# Recognition of a β-strand surface on Marinobacter ribonuclease HII

A site built mostly from β-strands posed a double chemical problem. Its polar groups would need new hydrogen-bond partners wherever a binder displaced water, while its nonpolar side chains could be buried only by a surface of matching shape. Here the site belonged to ribonuclease HII from Marinobacter, represented by what may be a single domain, and the binder was a nanobody. All structures and binding outcomes below were computed, and none was measured in an experiment.

Target sequence: MVDRSASLSWNAPTDRENGDDLSPYDLERYVIRYGTDRNNLDKQVQVDNVGGLETMSYDVENLSAGTWYFTIQVEDVDGLMSAPSAPVSKTI

Starting nanobody: QLQLVESGGGLVQAGGSMRLSCAASGTFDELKMGWHRQAPGKQRELVAKILEGVIYYDDSVKGRFTISRDNTKNTVYLQMNSLKVEDTAVYYCAAEGQGPLIIFYWGQGTQVTVSS

Here is the predicted structure of the unmutated complex.
Amino acid sequence: MVDRSASLSWNAPTDRENGDDLSPYDLERYVIRYGTDRNNLDKQVQVDNVGGLETMSYDVENLSAGTWYFTIQVEDVDGLMSAPSAPVSKTI
Amino acid sequence: QLQLVESGGGLVQAGGSMRLSCAASGTFDELKMGWHRQAPGKQRELVAKILEGVIYYDDSVKGRFTISRDNTKNTVYLQMNSLKVEDTAVYYCAAEGQGPLIIFYWGQGTQVTVSS
Repeated sequence: MVDRSASLSWNAPTDRENGDDLSPYDLERYVIRYGTDRNNLDKQVQVDNVGGLETMSYDVENLSAGTWYFTIQVEDVDGLMSAPSAPVSKTI
Repeated sequence: QLQLVESGGGLVQAGGSMRLSCAASGTFDELKMGWHRQAPGKQRELVAKILEGVIYYDDSVKGRFTISRDNTKNTVYLQMNSLKVEDTAVYYCAAEGQGPLIIFYWGQGTQVTVSS
């Protein structure tokens, strides 16, 4: 049976990219970007920050056959976005 | 494309032994491999995992269960000794990537039932 989904997991960041501390109250949501063109991830999903969770997960479903690439960014309460993570991939 | 197939589950009496196998259709050299279990009405929990010889066991199975990997067969094993009724669960093989964003790969699960 072919699995047409990707089960993703990540940990809440504890500091900003410049080294400053992050509070859980500073984080608004995570943005998962994905697509079959590693240079153009044209789909996205937003996962709201649920306070107190150290580890988050999300299942991206209904993926067509092919190799899919995924990145994650975090958005703070002021709308500031982190740089995307290094891409990871799954072939469906 | 990448698939995990568990085998070896079944019915066993308490105090007995059983070995689970997880065969991979793909390359697992860089993936952390493990076993999780889900008892009826409970959340899925990590049992054991292995990456490059580094091994973790949940305290409830330490000393009784052994995880091992055969790279020539792309297979991970869970040897379960001194089985208890509380070990009854569906056991899932899992593979996980590394990095800030982790993809989990799950098998279909195999039932282990330990009777008194």

Residues were numbered sequentially along each chain, without an antibody numbering scheme. In the starting model, the nanobody engaged the target through its third complementarity-determining loop, CDR3. Binder residues Ile102 and Phe104 formed backbone hydrogen bonds with target Ser9 and Ser7, respectively, in the manner of paired strands. Binder Leu101 and Ile103 lay against a largely nonpolar patch around target Leu8, Phe70 and Val88, and binder Tyr105 rested on target Lys90.

## The nonpolar patch and the paired strand

L101W, set against the starting design, gave weaker predicted binding. The binder's leucine had nestled among target Leu8, Phe70, Thr71, Ile72 and Val88, whereas the tryptophan variant could not be placed on the target with confidence. Both residues are hydrophobic, which suggested that shape mattered here as well.

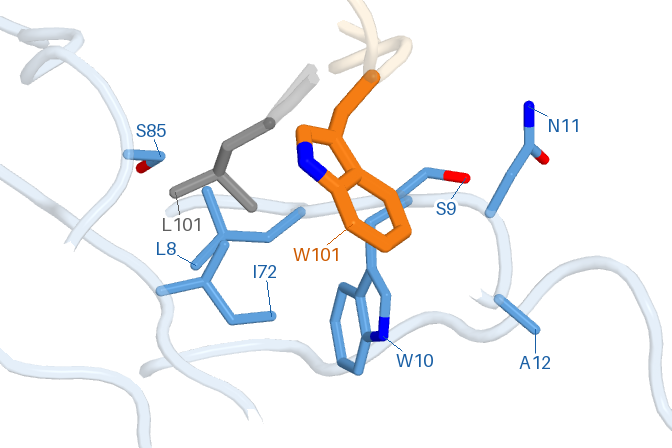
L101W laid onto the earlier design's pose, with the old side chain in gray, the new one in orange, and target residues including Leu8, Trp10 and Ile72 in blue. These views use one predicted model apiece and draw its polar contacts as dashes; the discussion ignores those that don't recur across predictions.

Bearing the L101F mutation, the nanobody was predicted to bind less strongly. No reliable pose emerged to show what became of the leucine's contacts. Phenylalanine is smaller than tryptophan, but its flat, rigid ring may likewise have been a poor substitute for a branched aliphatic tip.

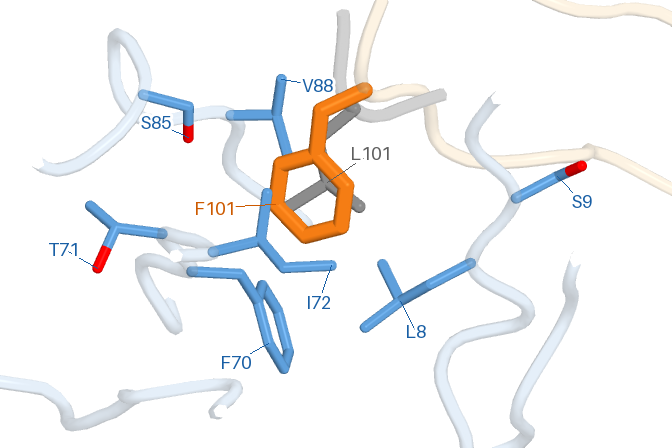
L101F beside target Leu8, Phe70, Ile72 and Val88.

With I102W, modelled binding got worse. Binder Ile102 had touched target Ser9 and paired with its backbone, while the variant's binding geometry remained uncertain. Tryptophan offers the same backbone groups, so any harm to the pairing was presumably indirect, perhaps arising from the longer side chain.

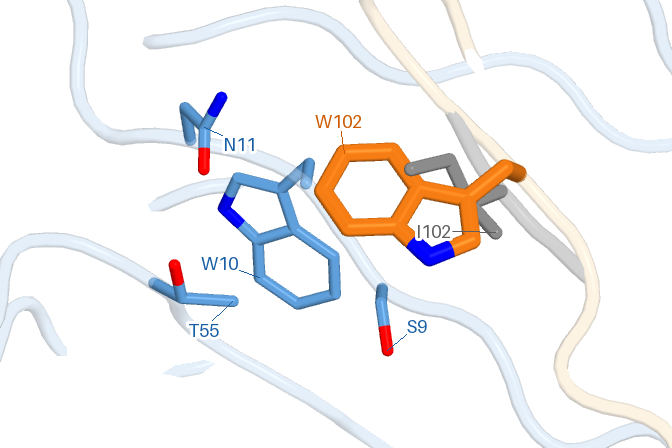
I102W near target Ser9, Trp10 and Asn11.

The binder carrying I102Q was expected to hold the target less well than the starting design. Its contacts with target Ser9 could no longer be assigned with confidence. Glutamine, like tryptophan, reaches farther than isoleucine, but the models did not establish this as the cause.

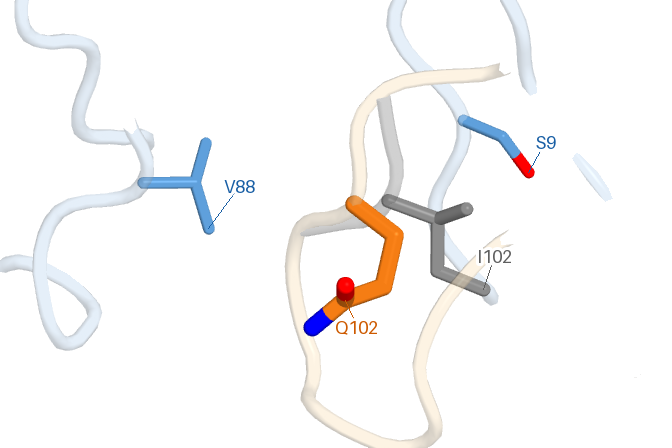
I102Q with target Ser9 and Val88.

F104Y, compared with the starting design, was computed to bind more weakly. The binder's phenylalanine had lain over target Ser9 while its backbone bonded to that of target Ser7. The mutation added only a hydroxyl group, and without a dependable pose the contacts did not explain its cost.

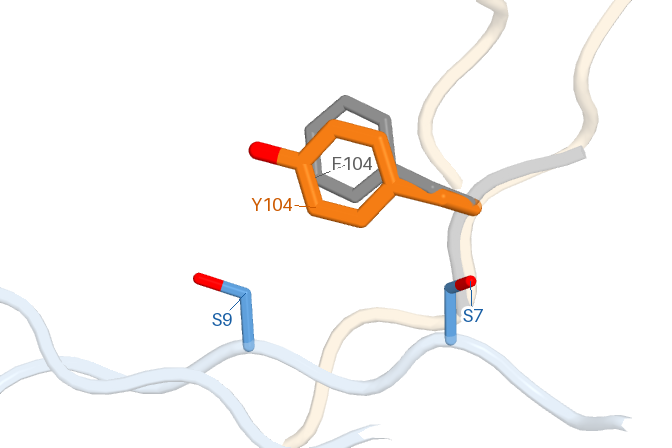
F104Y next to target Ser7 and Ser9.

With the I103N mutation, the nanobody bound less strongly in the prediction. Binder Ile103 had fitted against target Leu8, Phe70, Val88, Ser89 and Lys90, and the variant found no convincing placement. An amide is costly to remove from water, and this mostly nonpolar surface probably offered little in return.

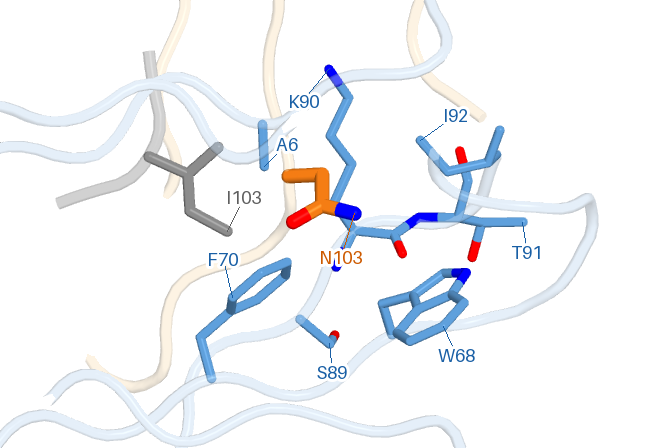
I103N laid onto the earlier design's pose, near target Phe70, Ser89 and Lys90.

In the case of L101I+Y105G, predicted binding declined. The first mutation moved a branch point within the nonpolar patch, and the second removed a side chain that had covered target Lys90 and hydrogen-bonded to the backbone of target Ser89. The resulting complex was uncertain, and either change could have been responsible.

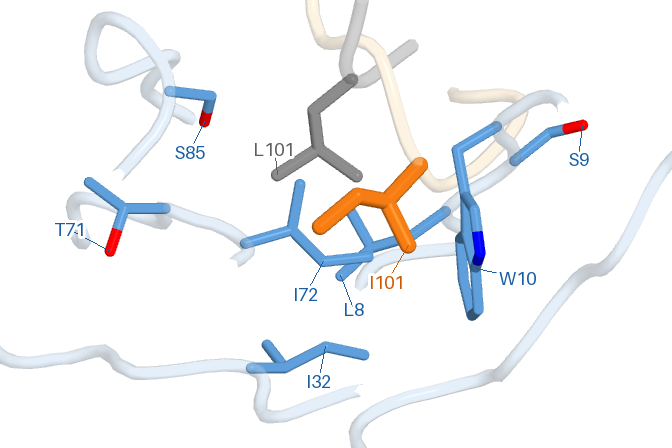
L101I laid onto the earlier design's pose, among target Leu8, Trp10, Thr71 and Ile72.

The design bearing L101G+F104K was predicted to adhere less well than the starting nanobody. Glycine removed the leucine's packing surface, and lysine put a flexible, charged chain where a ring had met target Ser9. No trustworthy pose resulted, and the two effects could not be separated.

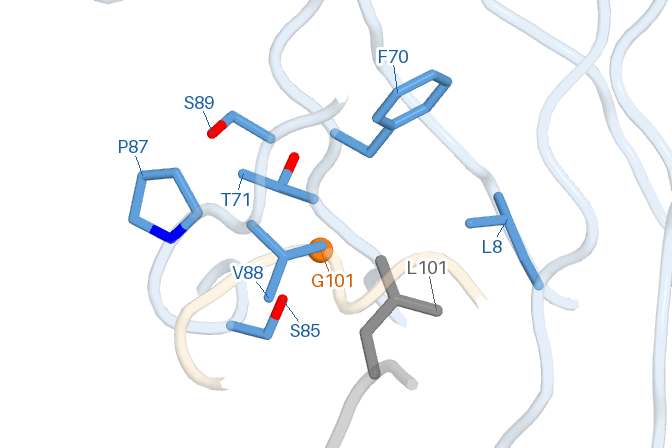
L101G superposed on the earlier design's pose, with target Leu8, Phe70 and Val88.

L101V, relative to the starting design, was modelled as weaker. Valine kept the aliphatic character, but it is shorter and branches closer to the backbone. Although its placement was unresolved, it may have been unable to span the patch from target Leu8 to Ile72 and Val88, which again pointed to a preference for leucine's shape.

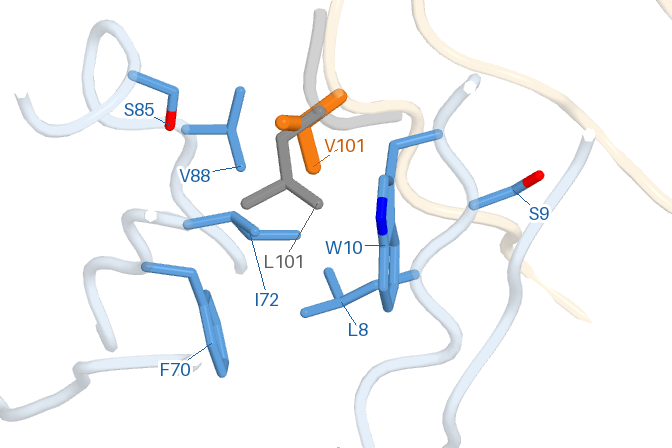
L101V among target Leu8, Phe70, Ile72 and Val88.

Carrying L101K+F104E, the nanobody was expected to bind less strongly. Charged groups replaced both the leucine in the nonpolar patch and the ring over target Ser9, and the new contacts could not be determined. The cost of burying charge was a plausible cause, though neither mutation was examined alone. The starting nanobody remained the best design so far.

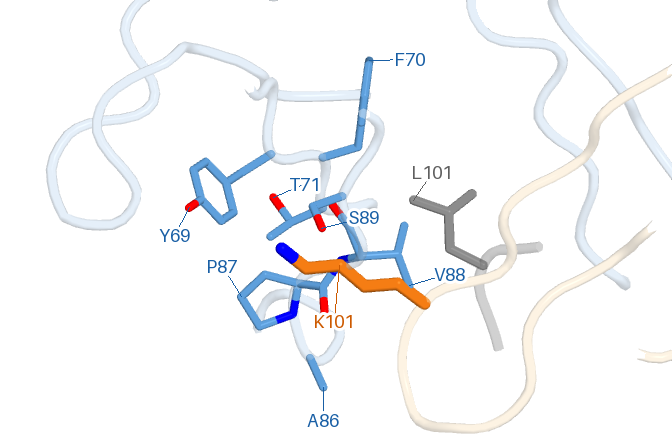
L101K superposed on the earlier design's pose, near target Phe70, Thr71 and Val88.

## The CDR2 loop

As for I55T, predicted binding stayed about where it was. Neither isoleucine nor threonine at this binder position made a persistent contact with the target, which probably explained why the added polarity mattered little. The mutation was not carried forward.

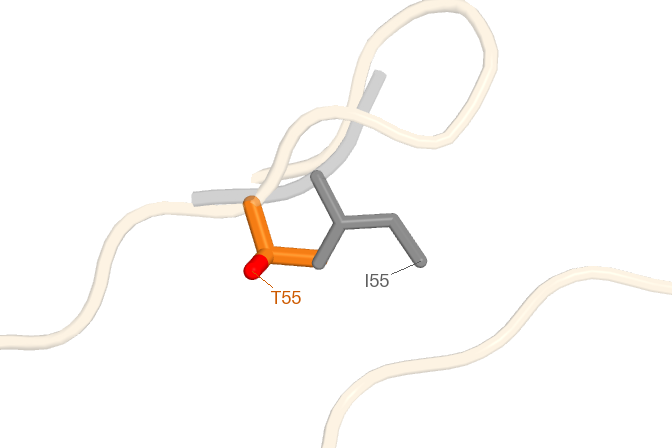
I55T, with no target residue close enough to be drawn.

## The CDR3 strand and its flanks

The binder bearing P100Y was predicted to hold the target better than the best design so far. Proline had only grazed target Ser9, Trp10, Asn11 and Ser85. Tyrosine settled against target Trp10, Asn11 and Ile72 and hydrogen-bonded to the backbone of Asn11, so a ring with a polar tip appeared to suit this mixed surface. Elsewhere, binder Gln1 in the framework came to touch target Ile92, while binder Tyr105 lost its hydrogen bond to target Ser89. P100Y was retained.

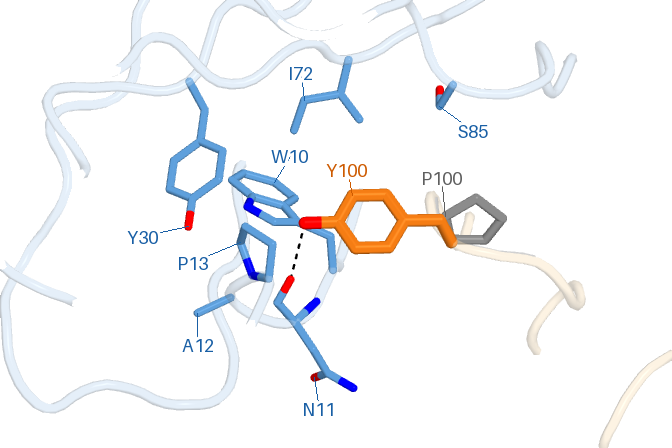
P100Y with target Trp10, Asn11, Ile72 and Ser85.

Y105W, compared with the P100Y design on which it was built, gave stronger computed binding. Both rings leaned on target Lys90, and binder Ile103 lost its contact with target Ser89. No new partner accounted for the gain, although the broader indole may have covered more of the lysine's hydrocarbon chain. P100Y+Y105W became the best design so far.

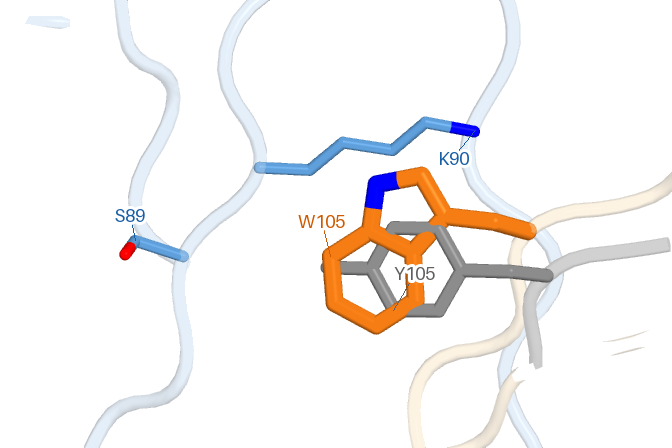
Y105W beside target Ser89 and Lys90.

With I102A added, the nanobody bound with essentially unchanged predicted strength. Alanine preserved both the backbone hydrogen bond and the contact with target Ser9. This position therefore seemed to contribute mainly through its backbone, tolerating a shorter side chain although longer ones had fared worse in the starting design. Isoleucine was kept.

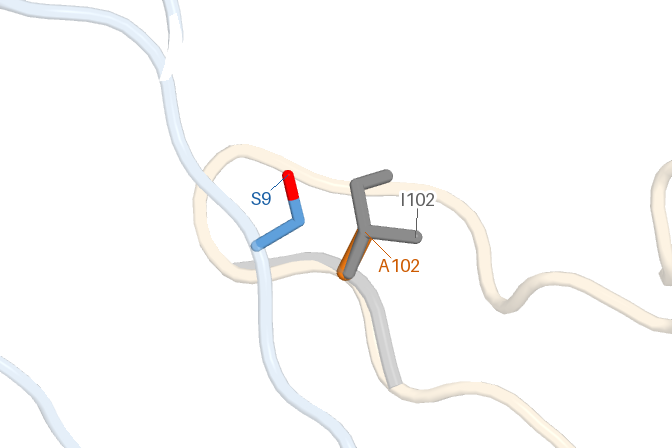
I102A next to target Ser9.

When it came to G97T+F104W, modelled binding got far better. Binder Gly97 had made no lasting contact, whereas threonine reached target Val88. Binder Phe104 had by now lain against both Ser7 and Ser9 of the target. Tryptophan kept the packing and backbone bond at Ser7, and exchanged packing at Ser9 for a hydrogen bond, which an indole NH can donate and a phenyl ring cannot. Binder Ile103 also regained its contact with target Ser89. Either mutation or both could have produced the large gain, and they were carried forward together.

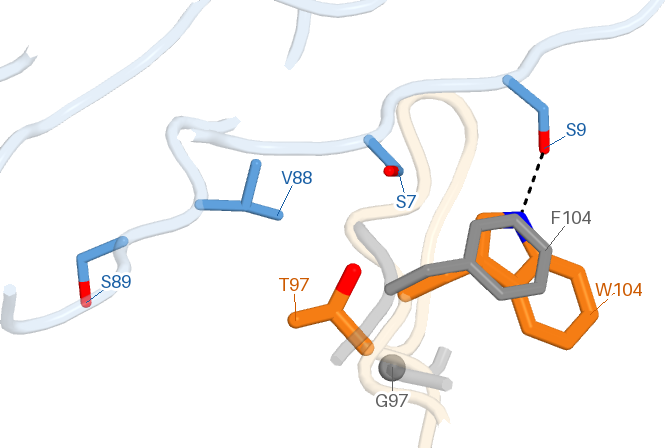
G97T+F104W with target Ser7, Ser9, Val88 and Ser89.

The binder bearing W105Y was expected to hold the target less well than the best design so far. Tyrosine still rested on target Lys90, and binder Gln1 gained a hydrogen bond to the backbone of target Asp3, apparently without making up the difference. This reversal supported the inference that the larger ring suited Lys90, and binder Trp105 was retained.

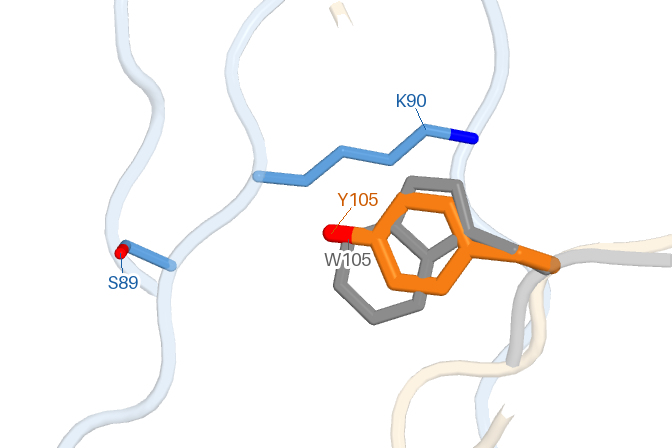
W105Y beside target Ser89 and Lys90.

## The interface as a whole

The best design overall carried G97T+P100Y+F104W+Y105W. It was predicted to bind far better than the starting nanobody, and its interface was modelled with confidence.

Final sequence: QLQLVESGGGLVQAGGSMRLSCAASGTFDELKMGWHRQAPGKQRELVAKILEGVIYYDDSVKGRFTISRDNTKNTVYLQMNSLKVEDTAVYYCAAETQGYLIIWWWGQGTQVTVSS

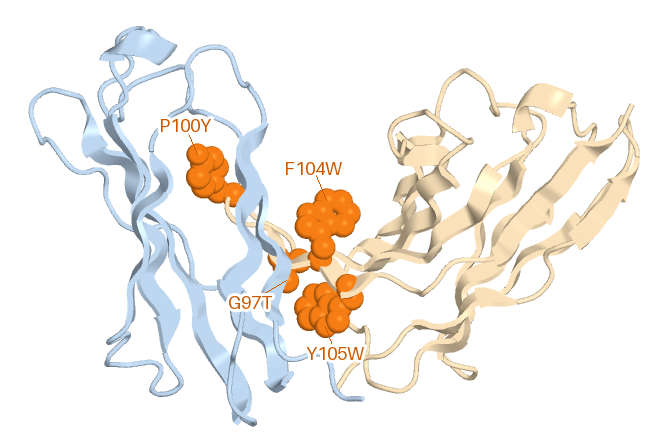
The whole final complex, with the target in pale blue, the binder in pale orange, and the side chains that differ from the start as orange spheres.

The predictions favored a binder whose backbone at positions 102 and 104 paired with target Ser9 and Ser7, while its Leu101 and Ile103 covered the patch formed by target Leu8, Phe70 and Val88. Position 102 accepted either isoleucine or alanine. Around this core, the models preferred tyrosine at binder position 100 against target Trp10 and Asn11, and tryptophan at 105 against target Lys90. Binder Thr97 and Trp104 were favored as a pair, bringing a contact with target Val88 and a hydrogen bond to target Ser9.

The changes to avoid, according to the same predictions, were aromatic rings or valine at binder position 101, tryptophan or glutamine at 102, asparagine at 103 and tyrosine at 104. Designs with glycine at 101 or 105, or charges at 101 or 104, also fared worse, although these appeared only in double mutations. Overall, the modelled site favored a closely fitted aliphatic core on a paired strand, bordered by aromatic side chains that supplied packing and hydrogen bonds.